# Side-chain replacements in a nanobody against a glutaredoxin domain

The target is a glutaredoxin domain-containing protein from Neptunitalea.

Target sequence: MVAQNLDHANEKIIVYGSSDCHYCIDTKAYLEDRNIAYVFFDIDINEKALKEMLGKLKNAGISLSSVAIPVIDKEGDIFMNDGDFEEFLEKLNQ

Starting nanobody, numbered sequentially rather than by an antibody scheme: QVQLQESGGGLVQAGGSLRLSCAKSGRTRLILSRGWFRQAPGKEREFVAAIYTLGGGTNYADSVKGRFTILRDKGMNTAYLQMNSLEPEDTAVYYCAASSPETLTESTVKFWGQGTQVTVSS

Predicted starting complex, target first:
């Protein structure tokens, strides 16, 4: 039971993704291996999380046609894997 | 990237029903709309139906309204096109489509399936 699906105000890293996305799976594994706290939202099934992610992308000026998943909100910094997954993971770790 | 795989096409008598499926896999992109287009011999590919991730809204070509219904499963991996009261003019190759924006048009579609043949005999 999830009475408050989007209770994430205290987490430093929010991961928006989906279960059919291998980069999402690998990102979760990377964070877990390093004991880095995060919350994950599946935007295919959690409409509230999808709307939240879309709002953040709009506020950041990011075109939906360019969006890859996972989308990261790290302390207000909105970013995604733009072709270099190792650089993406390093940014999570900073 | 996303891979789309259609199934369920075939030969059916006029007045019959057929259900198409479209599974997605290998996904690394945001997908906010899915649907079907079709291409009959000697004609341009035309929009058939769309379903939107946000809010679950649907849109249909006038020629299929009331006869076709687009659906998706809760996991969002598979979209379906239920085709009832089929007519010979519905004969076409049906293409599954997916798009990042909430608009599904020939120009916004980034990902196409390989197509599945639907043939409606009189």
């Amino acid at each position: 039971m999830v009475a408050q699906n989007l209770d994430h105000a205290n987490e430093k890293i929010i991961v928006y993704g989906s279960s059919d996305c291998h980069y999402c799976i690998d990102t979760k594994a990377y964070l877990e291996d390093r004991n880095i706290a995060y919350v994950f939202f599946d935007i295919d099934i959690n409409e509230k999380a999808l709307k939240e992610m879309l709002g953040k992308l709009k506020n950041a000026g990011i075109s939906l046609s360019s969006v890859a998943i996972p989308v990261i909100d790290k302390e207000g910094d909105i970013f995604m894997n733009d072709g270099d997954f190792e650089e993406f993971l390093e940014k999570l770790n900073q | 990237q996303v891979q789309l795989q259609e199934s369920g096409g075939g030969l059916v008598q006029a007045g019959g029903s057929l259900r198409l499926s479209c599974a997605k896999s290998g996904r690394t992109r945001l997908i906010l709309s899915r649907g079907w287009f079709r291409q009959a011999p000697g004609k341009e590919r035309e929009f058939v139906a769309a379903i939107y991730t946000l809010g679950g809204g649907t849109n249909y070509a006038d020629s299929v309204k009331g006869r076709f219904t687009i659906l998706r499963d809760k996991g969002m991996n598979t979209a379906y096109l239920q085709m009832n009261s089929l007519e010979p003019e519905d004969t076409a190759v049906y293409y599954c489509a997916a798009s990042s924006p909430e608009t599904l048009t020939e120009s916004t579609v980034k990902f196409w399936g390989q197509g599945t043949q639907v043939t409606v005999s009189s």

All structures and outcomes here are computed predictions, and none comes from an experiment.

## Round 1

What happens when the binder receives Leu30→Ser in CDR1 and Leu54→Glu in CDR2?

Predicted affinity decreases sharply, and the starting design remains the parent. There, Leu30 lies against target Met53 and Val67, while binder Leu54 rests on the target helix at Glu47, Leu50, Lys51 and Leu54. The variant cannot be placed reliably. Polar side chains may suit these partly greasy surfaces poorly, though neither replacement is tested alone.

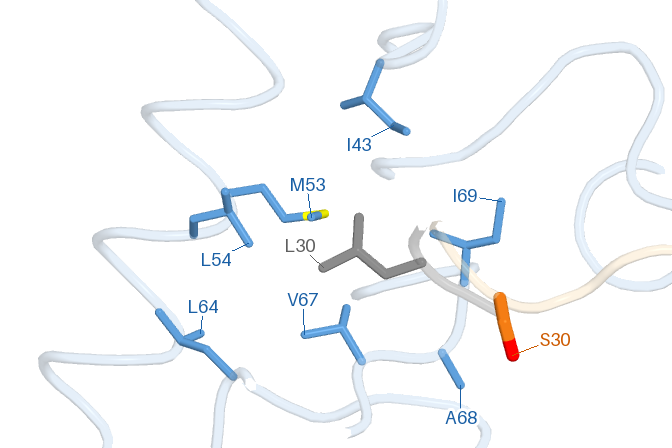
Leu30→Ser near target Met53, Val67 and Ile69, with the old side chain gray, the new one orange and target residues blue. Here and below, any dashes link polar atoms that lie close in one sampled model; only those that persist from model to model count as bonds in the text.

## Round 2

How does the binder fare with Arg27→Asn in CDR1 and Ser100→Ala in CDR3?

The modelled interface improves, and both replacements carry forward. Arg27 lay against target Asp20 and Ile69 and formed a salt bridge with target Asp44; Asn27 instead makes a backbone-to-backbone hydrogen bond with Asp20. Position 100 only grazes target Leu64 and Ser65, before and after. Binder Asn77 gains a hydrogen bond to target Ser19, while Leu30 leaves target Met53. Better seating along the Asp20 loop may explain the gain, but the two replacements cannot be separated.

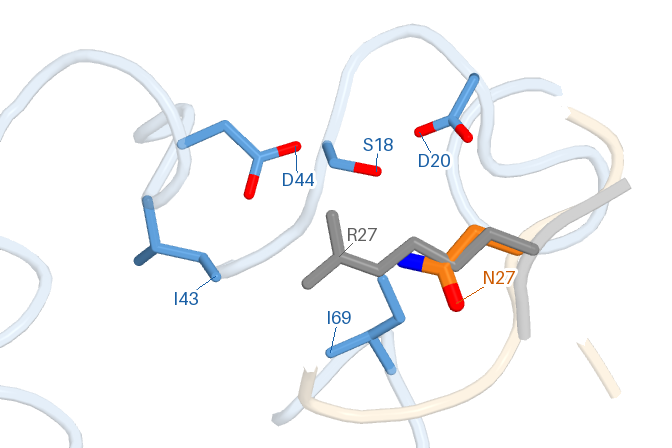
Arg27→Asn with target Asp20, Asp44 and Ile69.

## Round 3

What do Leu54→Trp in CDR2 and Ala100→Tyr in CDR3 do to the binder?

The pair is strongly disfavored by the calculation and is dropped. No dependable complex emerges. Either ring could be too bulky, tryptophan where leucine fitted against the target helix, or tyrosine beside target Leu64 and Ser65.

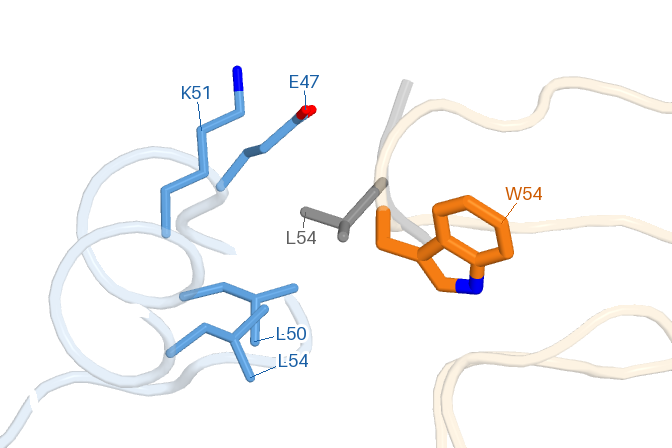
Binder Leu54→Trp, overlaid on the parent's pose, with target Glu47, Leu50, Lys51 and Leu54.

## Round 4

What follows from Thr53→Asp and Gly55→Asp in CDR2, with Ala100→Val and Lys110→Asp in CDR3?

The variant is predicted to bind far worse, so the parent stays. The aspartates give up contacts with target Leu50, Glu47 and Ser65, respectively, and binder Lys24 and Asn27 release target Asp20. Val100 now packs against Ser65, and Leu30 regains target Met53. Added negative charge near the target's Glu47 is a plausible liability.

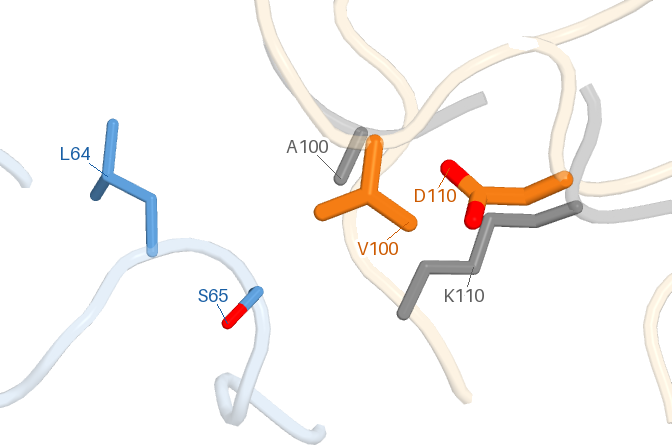
Ala100→Val and Lys110→Asp with target Leu64 and Ser65.

## Round 5

Suppose the binder takes Thr28→Ser, Arg29→Ser and Leu30→Tyr in CDR1, plus Thr53→Gln in CDR2. What results?

The modelled interface deteriorates severely, and nothing is kept. In the parent, Thr28 and Leu30 pair their backbones with target Ile69 and Val67, Arg29 bonds to the backbone of target Ser65, and Thr53 touches target Leu50. The variant has no trustworthy placement, perhaps because reshaping three consecutive side chains disturbs that pairing.

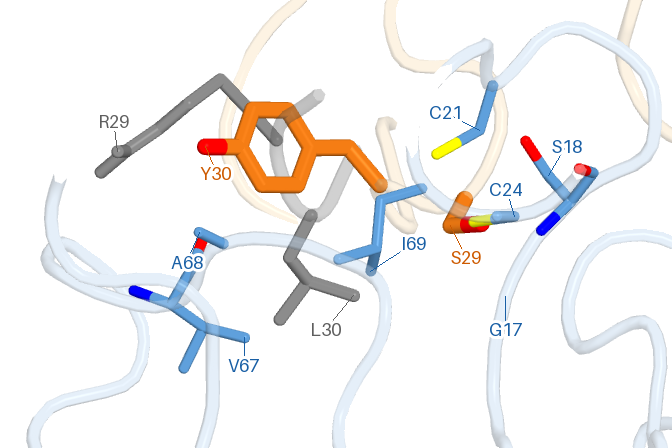
Leu30→Tyr and Arg29→Ser, overlaid on the parent's pose, with target Val67, Ala68 and Ile69.

## Round 6

How does the binder respond to Gly26→Ile and Leu30→Trp, both in CDR1?

By the model it is much less likely to bind, and the parent stands. With no convincing complex, the reasons are inferred. Gly26 bonds to the backbone of target Asp20, possibly in a conformation difficult for a branched residue, and tryptophan may not fit beside target Leu64 and Val67.

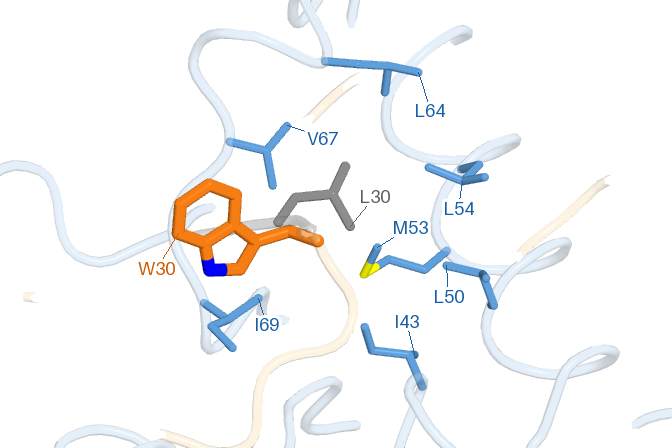
Leu30→Trp, overlaid on the parent's pose, with target Met53, Leu64 and Val67.

## Round 7

What is the effect of Thr28→Val and Arg29→Asp in CDR1?

Predicted affinity decreases greatly, and both are discarded. Val28 preserves threonine's packing against target Tyr23 and its backbone bond to target Ile69. Asp29 loses arginine's bond to target Ser65 and only brushes target Val67. Binder Lys24 loses its salt bridges to target Asp20 and Asp44, and Asn27 its bond to Asp20. The new charge or the missing hydroxyl may shift the loop.

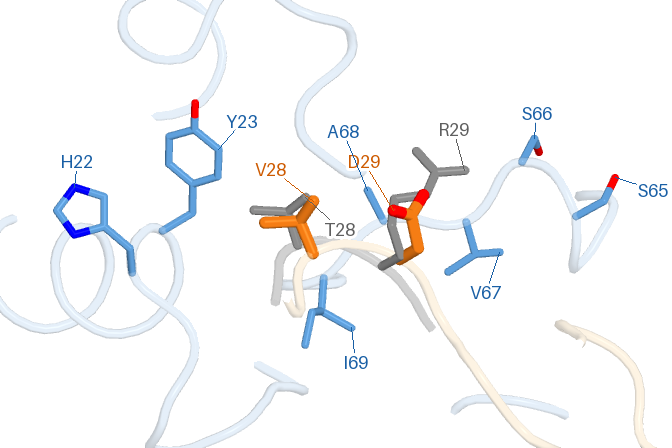
Thr28→Val and Arg29→Asp with target Tyr23, Ser65, Val67 and Ile69.

## Round 8

Where do Leu30→Gly in CDR1 and Leu54→Pro in CDR2 leave the binder?

It is predicted to bind much worse than the parent, which is retained. The leucines that met target Val67 and Leu50 are both gone, and no reliable arrangement is found. Glycine loosens a backbone and proline restricts it, so loop shape may suffer along with packing.

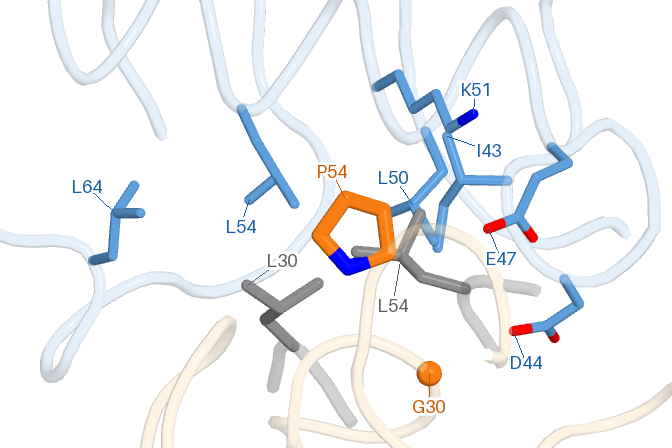
Binder Leu54→Pro and Leu30→Gly with target Glu47, Leu50, Leu54 and Leu64.

## Round 9

What comes of Asn27→Ser and Arg29→Lys in CDR1, with Thr53→Ser and Leu54→Ala in CDR2?

The calculation strongly disfavors the set, and the parent is unchanged. Ser27 and Lys29 lose the hydrogen bonds to target Asp20 and Ser65, and Ser53 hardly reaches target Leu50. Ala54 sits against target Ile45 and Glu47, off Leu50, while Gly55 loses its bond to Glu47. Alanine may be too short to hold CDR2 in place, although the other replacements could contribute.

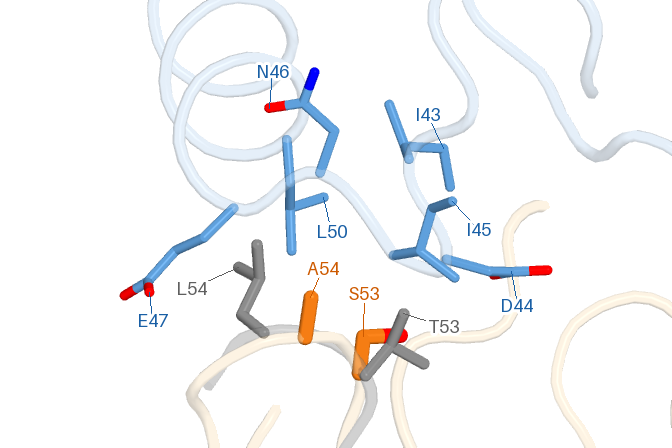
Binder Leu54→Ala and Thr53→Ser, with the parent overlaid on the new pose, near target Ile45, Glu47 and Leu50.

## Round 10

How do Leu30→Ile, Leu54→Asn, Gly55→Lys and Pro101→Tyr, spread over all three CDRs, affect the binder?

The modelled interface deteriorates greatly, so none is adopted. In the parent, Leu30 and Pro101 touch target Leu64, binder Leu54 covers the helix, and Gly55 bonds to target Glu47. The variant's position is too uncertain to single out a cause, though polar asparagine seems a poor partner for target Leu50.

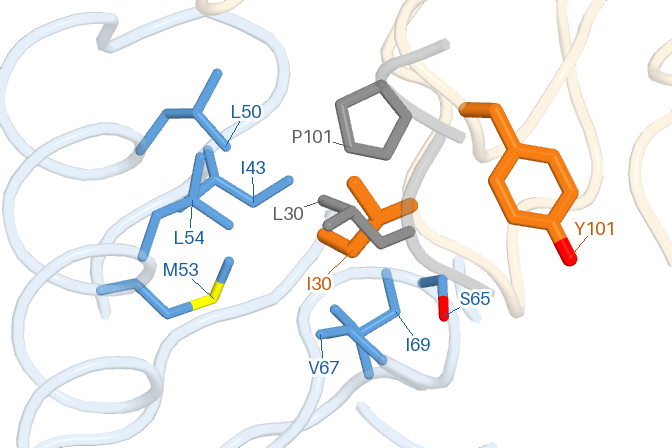
Leu30→Ile and Pro101→Tyr with target Met53, Ser65 and Val67.

## Round 11

What happens with Arg29→Val in CDR1 and Lys110→Gln in CDR3?

Predicted affinity increases, and this variant becomes the parent. Both old side chains donated hydrogen bonds to the backbone of target Ser65. Val29 now skims target Val67, Ala68 and Ile69, and Gln110 only just reaches Ser65. These contacts do not explain the gain. One possibility is that valine's preference for an extended backbone helps CDR1 lie along the target.

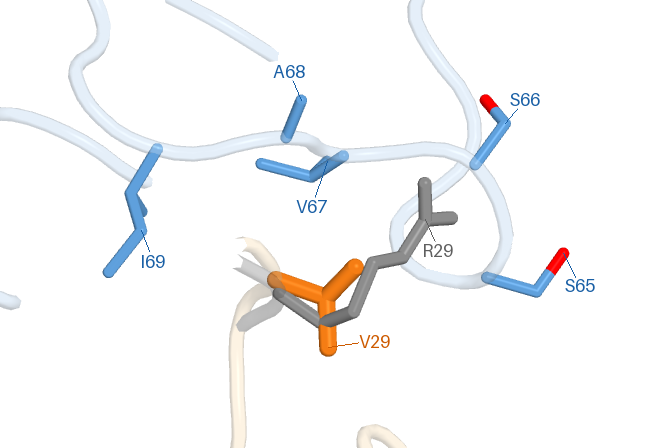
Arg29→Val with target Ser65, Val67, Ala68 and Ile69.

## Round 12

How does the binder take Gly26→Ser, Val29→Ile and Leu32→Phe in CDR1, plus Thr53→Asp in CDR2?

It is far less likely to bind, by the model, and the set is dropped. The parent's Gly26 bonds to target Asp20, Val29 lies lightly by target Val67, and Leu32 and Thr53 both meet target Leu50. No credible complex is obtained. Extra bulk and charge around Leu50 could be responsible, as could losing the glycine.

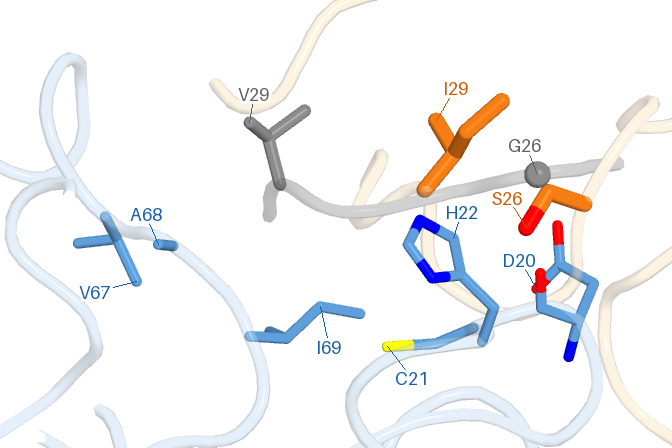
Val29→Ile and Gly26→Ser, overlaid on the parent's pose, with target Asp20, Val67 and Ile69.

## Round 13

What do Thr28→Asn and Leu30→Ala in CDR1 bring?

They bring a large decrease in predicted affinity, and the parent stays. The backbone bonds to target Ile69 and Val67 survive, but Asn28 loses the packing against target His22 and Tyr23, and Ala30 that against target Leu64. Binder Lys24, Gly26 and Asn27 all release target Asp20, while Leu32 gains target Leu54. Backbone pairing alone appears insufficient to seat the whole loop.

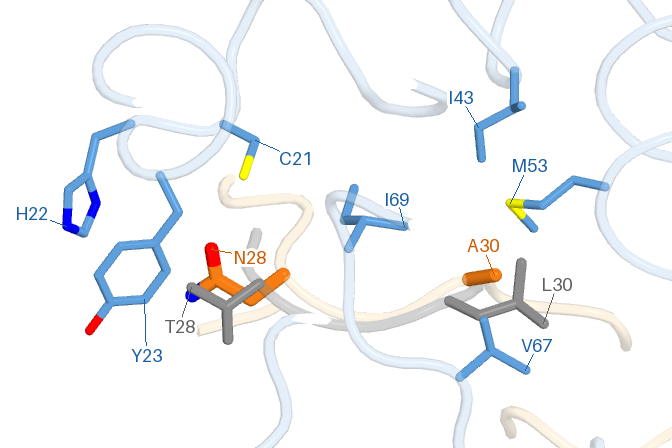
Leu30→Ala and Thr28→Asn with target His22, Tyr23, Val67 and Ile69.

## Round 14

How do Tyr52→Leu and Leu54→Ile in the binder's CDR2 compare with the parent?

The variant is predicted to bind worse and is set aside. Position 52 has no lasting target contact with either side chain. Ile54 keeps target Glu47, Leu50 and Lys51 but misses target Leu54, and binder Arg72 and Asn77 lose hydrogen bonds to target Asp44 and Ser19. The cost could come from altered branching or, indirectly, from removing the tyrosine.

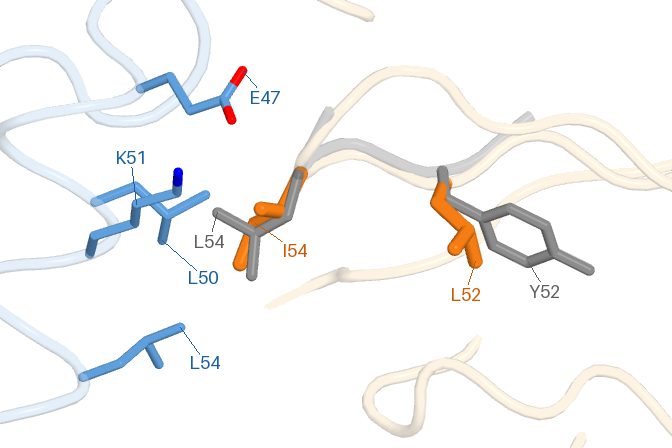
Binder Leu54→Ile and Tyr52→Leu with target Glu47, Leu50, Lys51 and Leu54.

## Round 15

What results from pairing Leu30→Ala with Arg34→Met in CDR1?

The modelled interface deteriorates sharply, leaving the parent in place. Ala30 holds target Val67 but loses target Leu64, and neither residue at 34 steadily engages the target. Val29 gains packing against Val67, and binder Gly75 a backbone bond to target Asp44. However, Lys24, Gly26 and Asn27 again let go of target Asp20, which may outweigh those gains.

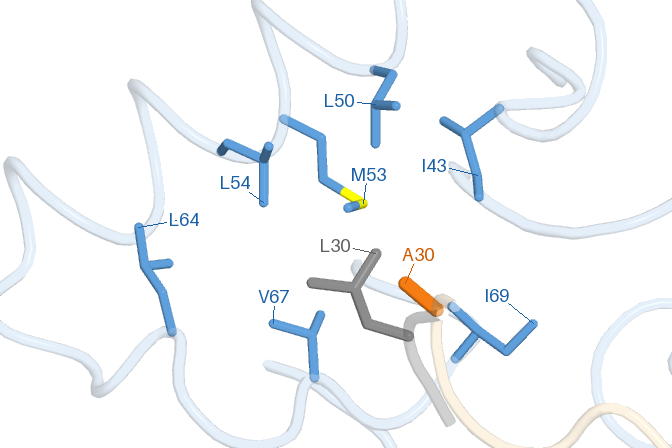
Leu30→Ala with target Leu64, Val67 and Ile69.

## Round 16

What if the binder carries Gly26→Asn, Asn27→Phe, Thr53→Phe and Ala100→Trp across its three CDRs?

This combination is heavily disfavored by the calculation and goes no further. Trp100 packs against target Leu54, Leu64 and Ser65 and bonds to the Leu64 backbone. Meanwhile, positions 26 and 27 lose their backbone bonds to target Asp20, and Phe53 leaves target Leu50. A richer CDR3 contact apparently does not repay the losses in the other loops.

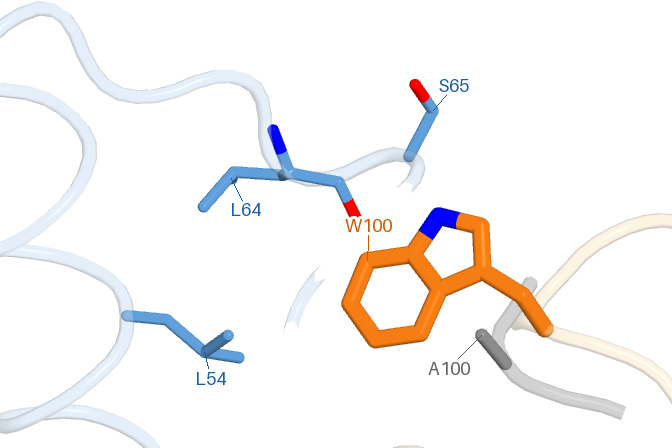
Ala100→Trp with target Leu54, Leu64 and Ser65.

## Round 17

What is the outcome of Gly26→Val in CDR1 and Ala100→Ser in CDR3?

Predicted affinity decreases steeply, and the parent is kept. Ser100, like alanine, makes only glancing contact. Val26 loses the backbone bond to target Asp20, Lys24 and Asn27 also release that residue, and Thr53 slips off target Leu50. Since the starting design accommodates Ser100, the lost glycine is the likelier cause.

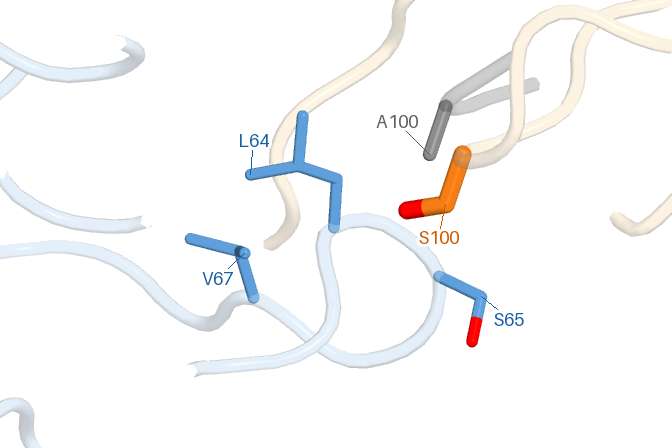
Ala100→Ser with target Leu64, Ser65 and Val67.

## Round 18

How does the binder fare with Leu30→Ala in CDR1, Thr53→Ala and Leu54→Ile in CDR2, and Pro101→Ser in CDR3?

It is predicted to bind better, and all four carry forward. Ala30 keeps its backbone bond to target Val67 without leucine's packing. Ala53 grazes target Glu47 and Leu50, Ile54 narrows its packing to Leu50, and position 101 has no steady contact before or after. Val29 settles against Val67, and binder Met76 gains a backbone bond to target Asp44.

Lys24 and Asn27 release target Asp20, but Gly26 trades its backbone pairing for another hydrogen bond to that residue, unlike in rounds 13 and 15. That may help, though the contacts do not fully explain the gain. Ala30 and Ile54 both appear in disfavored variants, so their effects seem to depend on the accompanying replacements.

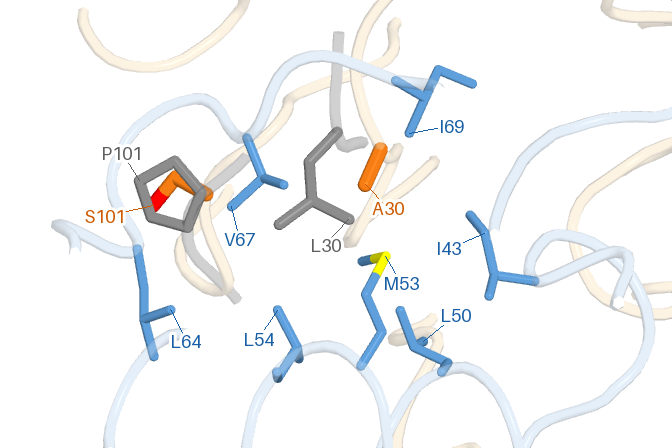
Leu30→Ala and Pro101→Ser with target Leu50, Leu64, Val67 and Ile69.

## What this target wants from a binder

The round 18 design is the best overall, with a confidently modelled interface, and is predicted to bind far better than the start. It carries Arg27→Asn, Arg29→Val, Leu30→Ala, Thr53→Ala, Leu54→Ile, Ser100→Ala, Pro101→Ser and Lys110→Gln.

Final sequence: QVQLQESGGGLVQAGGSLRLSCAKSGNTVAILSRGWFRQAPGKEREFVAAIYAIGGGTNYADSVKGRFTILRDKGMNTAYLQMNSLEPEDTAVYYCAASASETLTESTVQFWGQGTQVTVSS

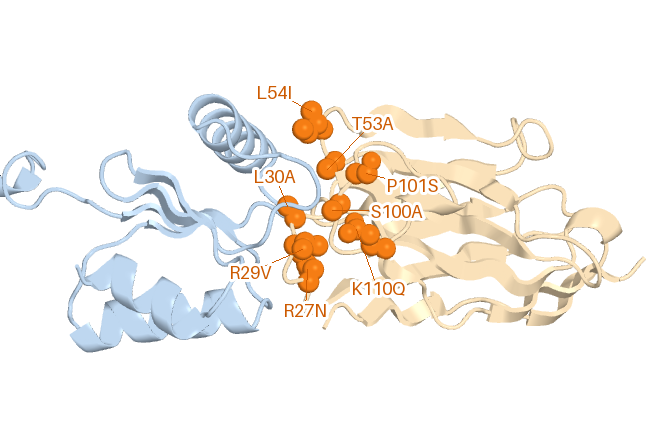
The final complex, with the target pale blue, the binder pale orange and side chains that differ from the start as orange spheres.

Every round combines replacements, so preferences at single positions are inferences. In CDR1, the predictions favor backbone hydrogen bonds from binder positions 26, 28 and 30 to target Asp20, Ile69 and Val67. They favor glycine at 26, threonine at 28 against target Tyr23, and valine at 29 against Val67. Position 30 takes leucine or, in the right company, alanine.

At the target helix, they favor aliphatic side chains at binder 32 and 54 against target Leu50, with Gly55 and framework Arg72 engaging target Glu47. Framework Lys24 and the Met76 backbone hold target Asp44. In CDR3, small Ala100 and neutral Gln110 meet target Ser66.

The predictions disfavor combinations that replace Gly26, put aromatic rings at binder 30, 32, 53, 54 or 100, add acidic residues to the contact loops, or make binder 54 small or polar.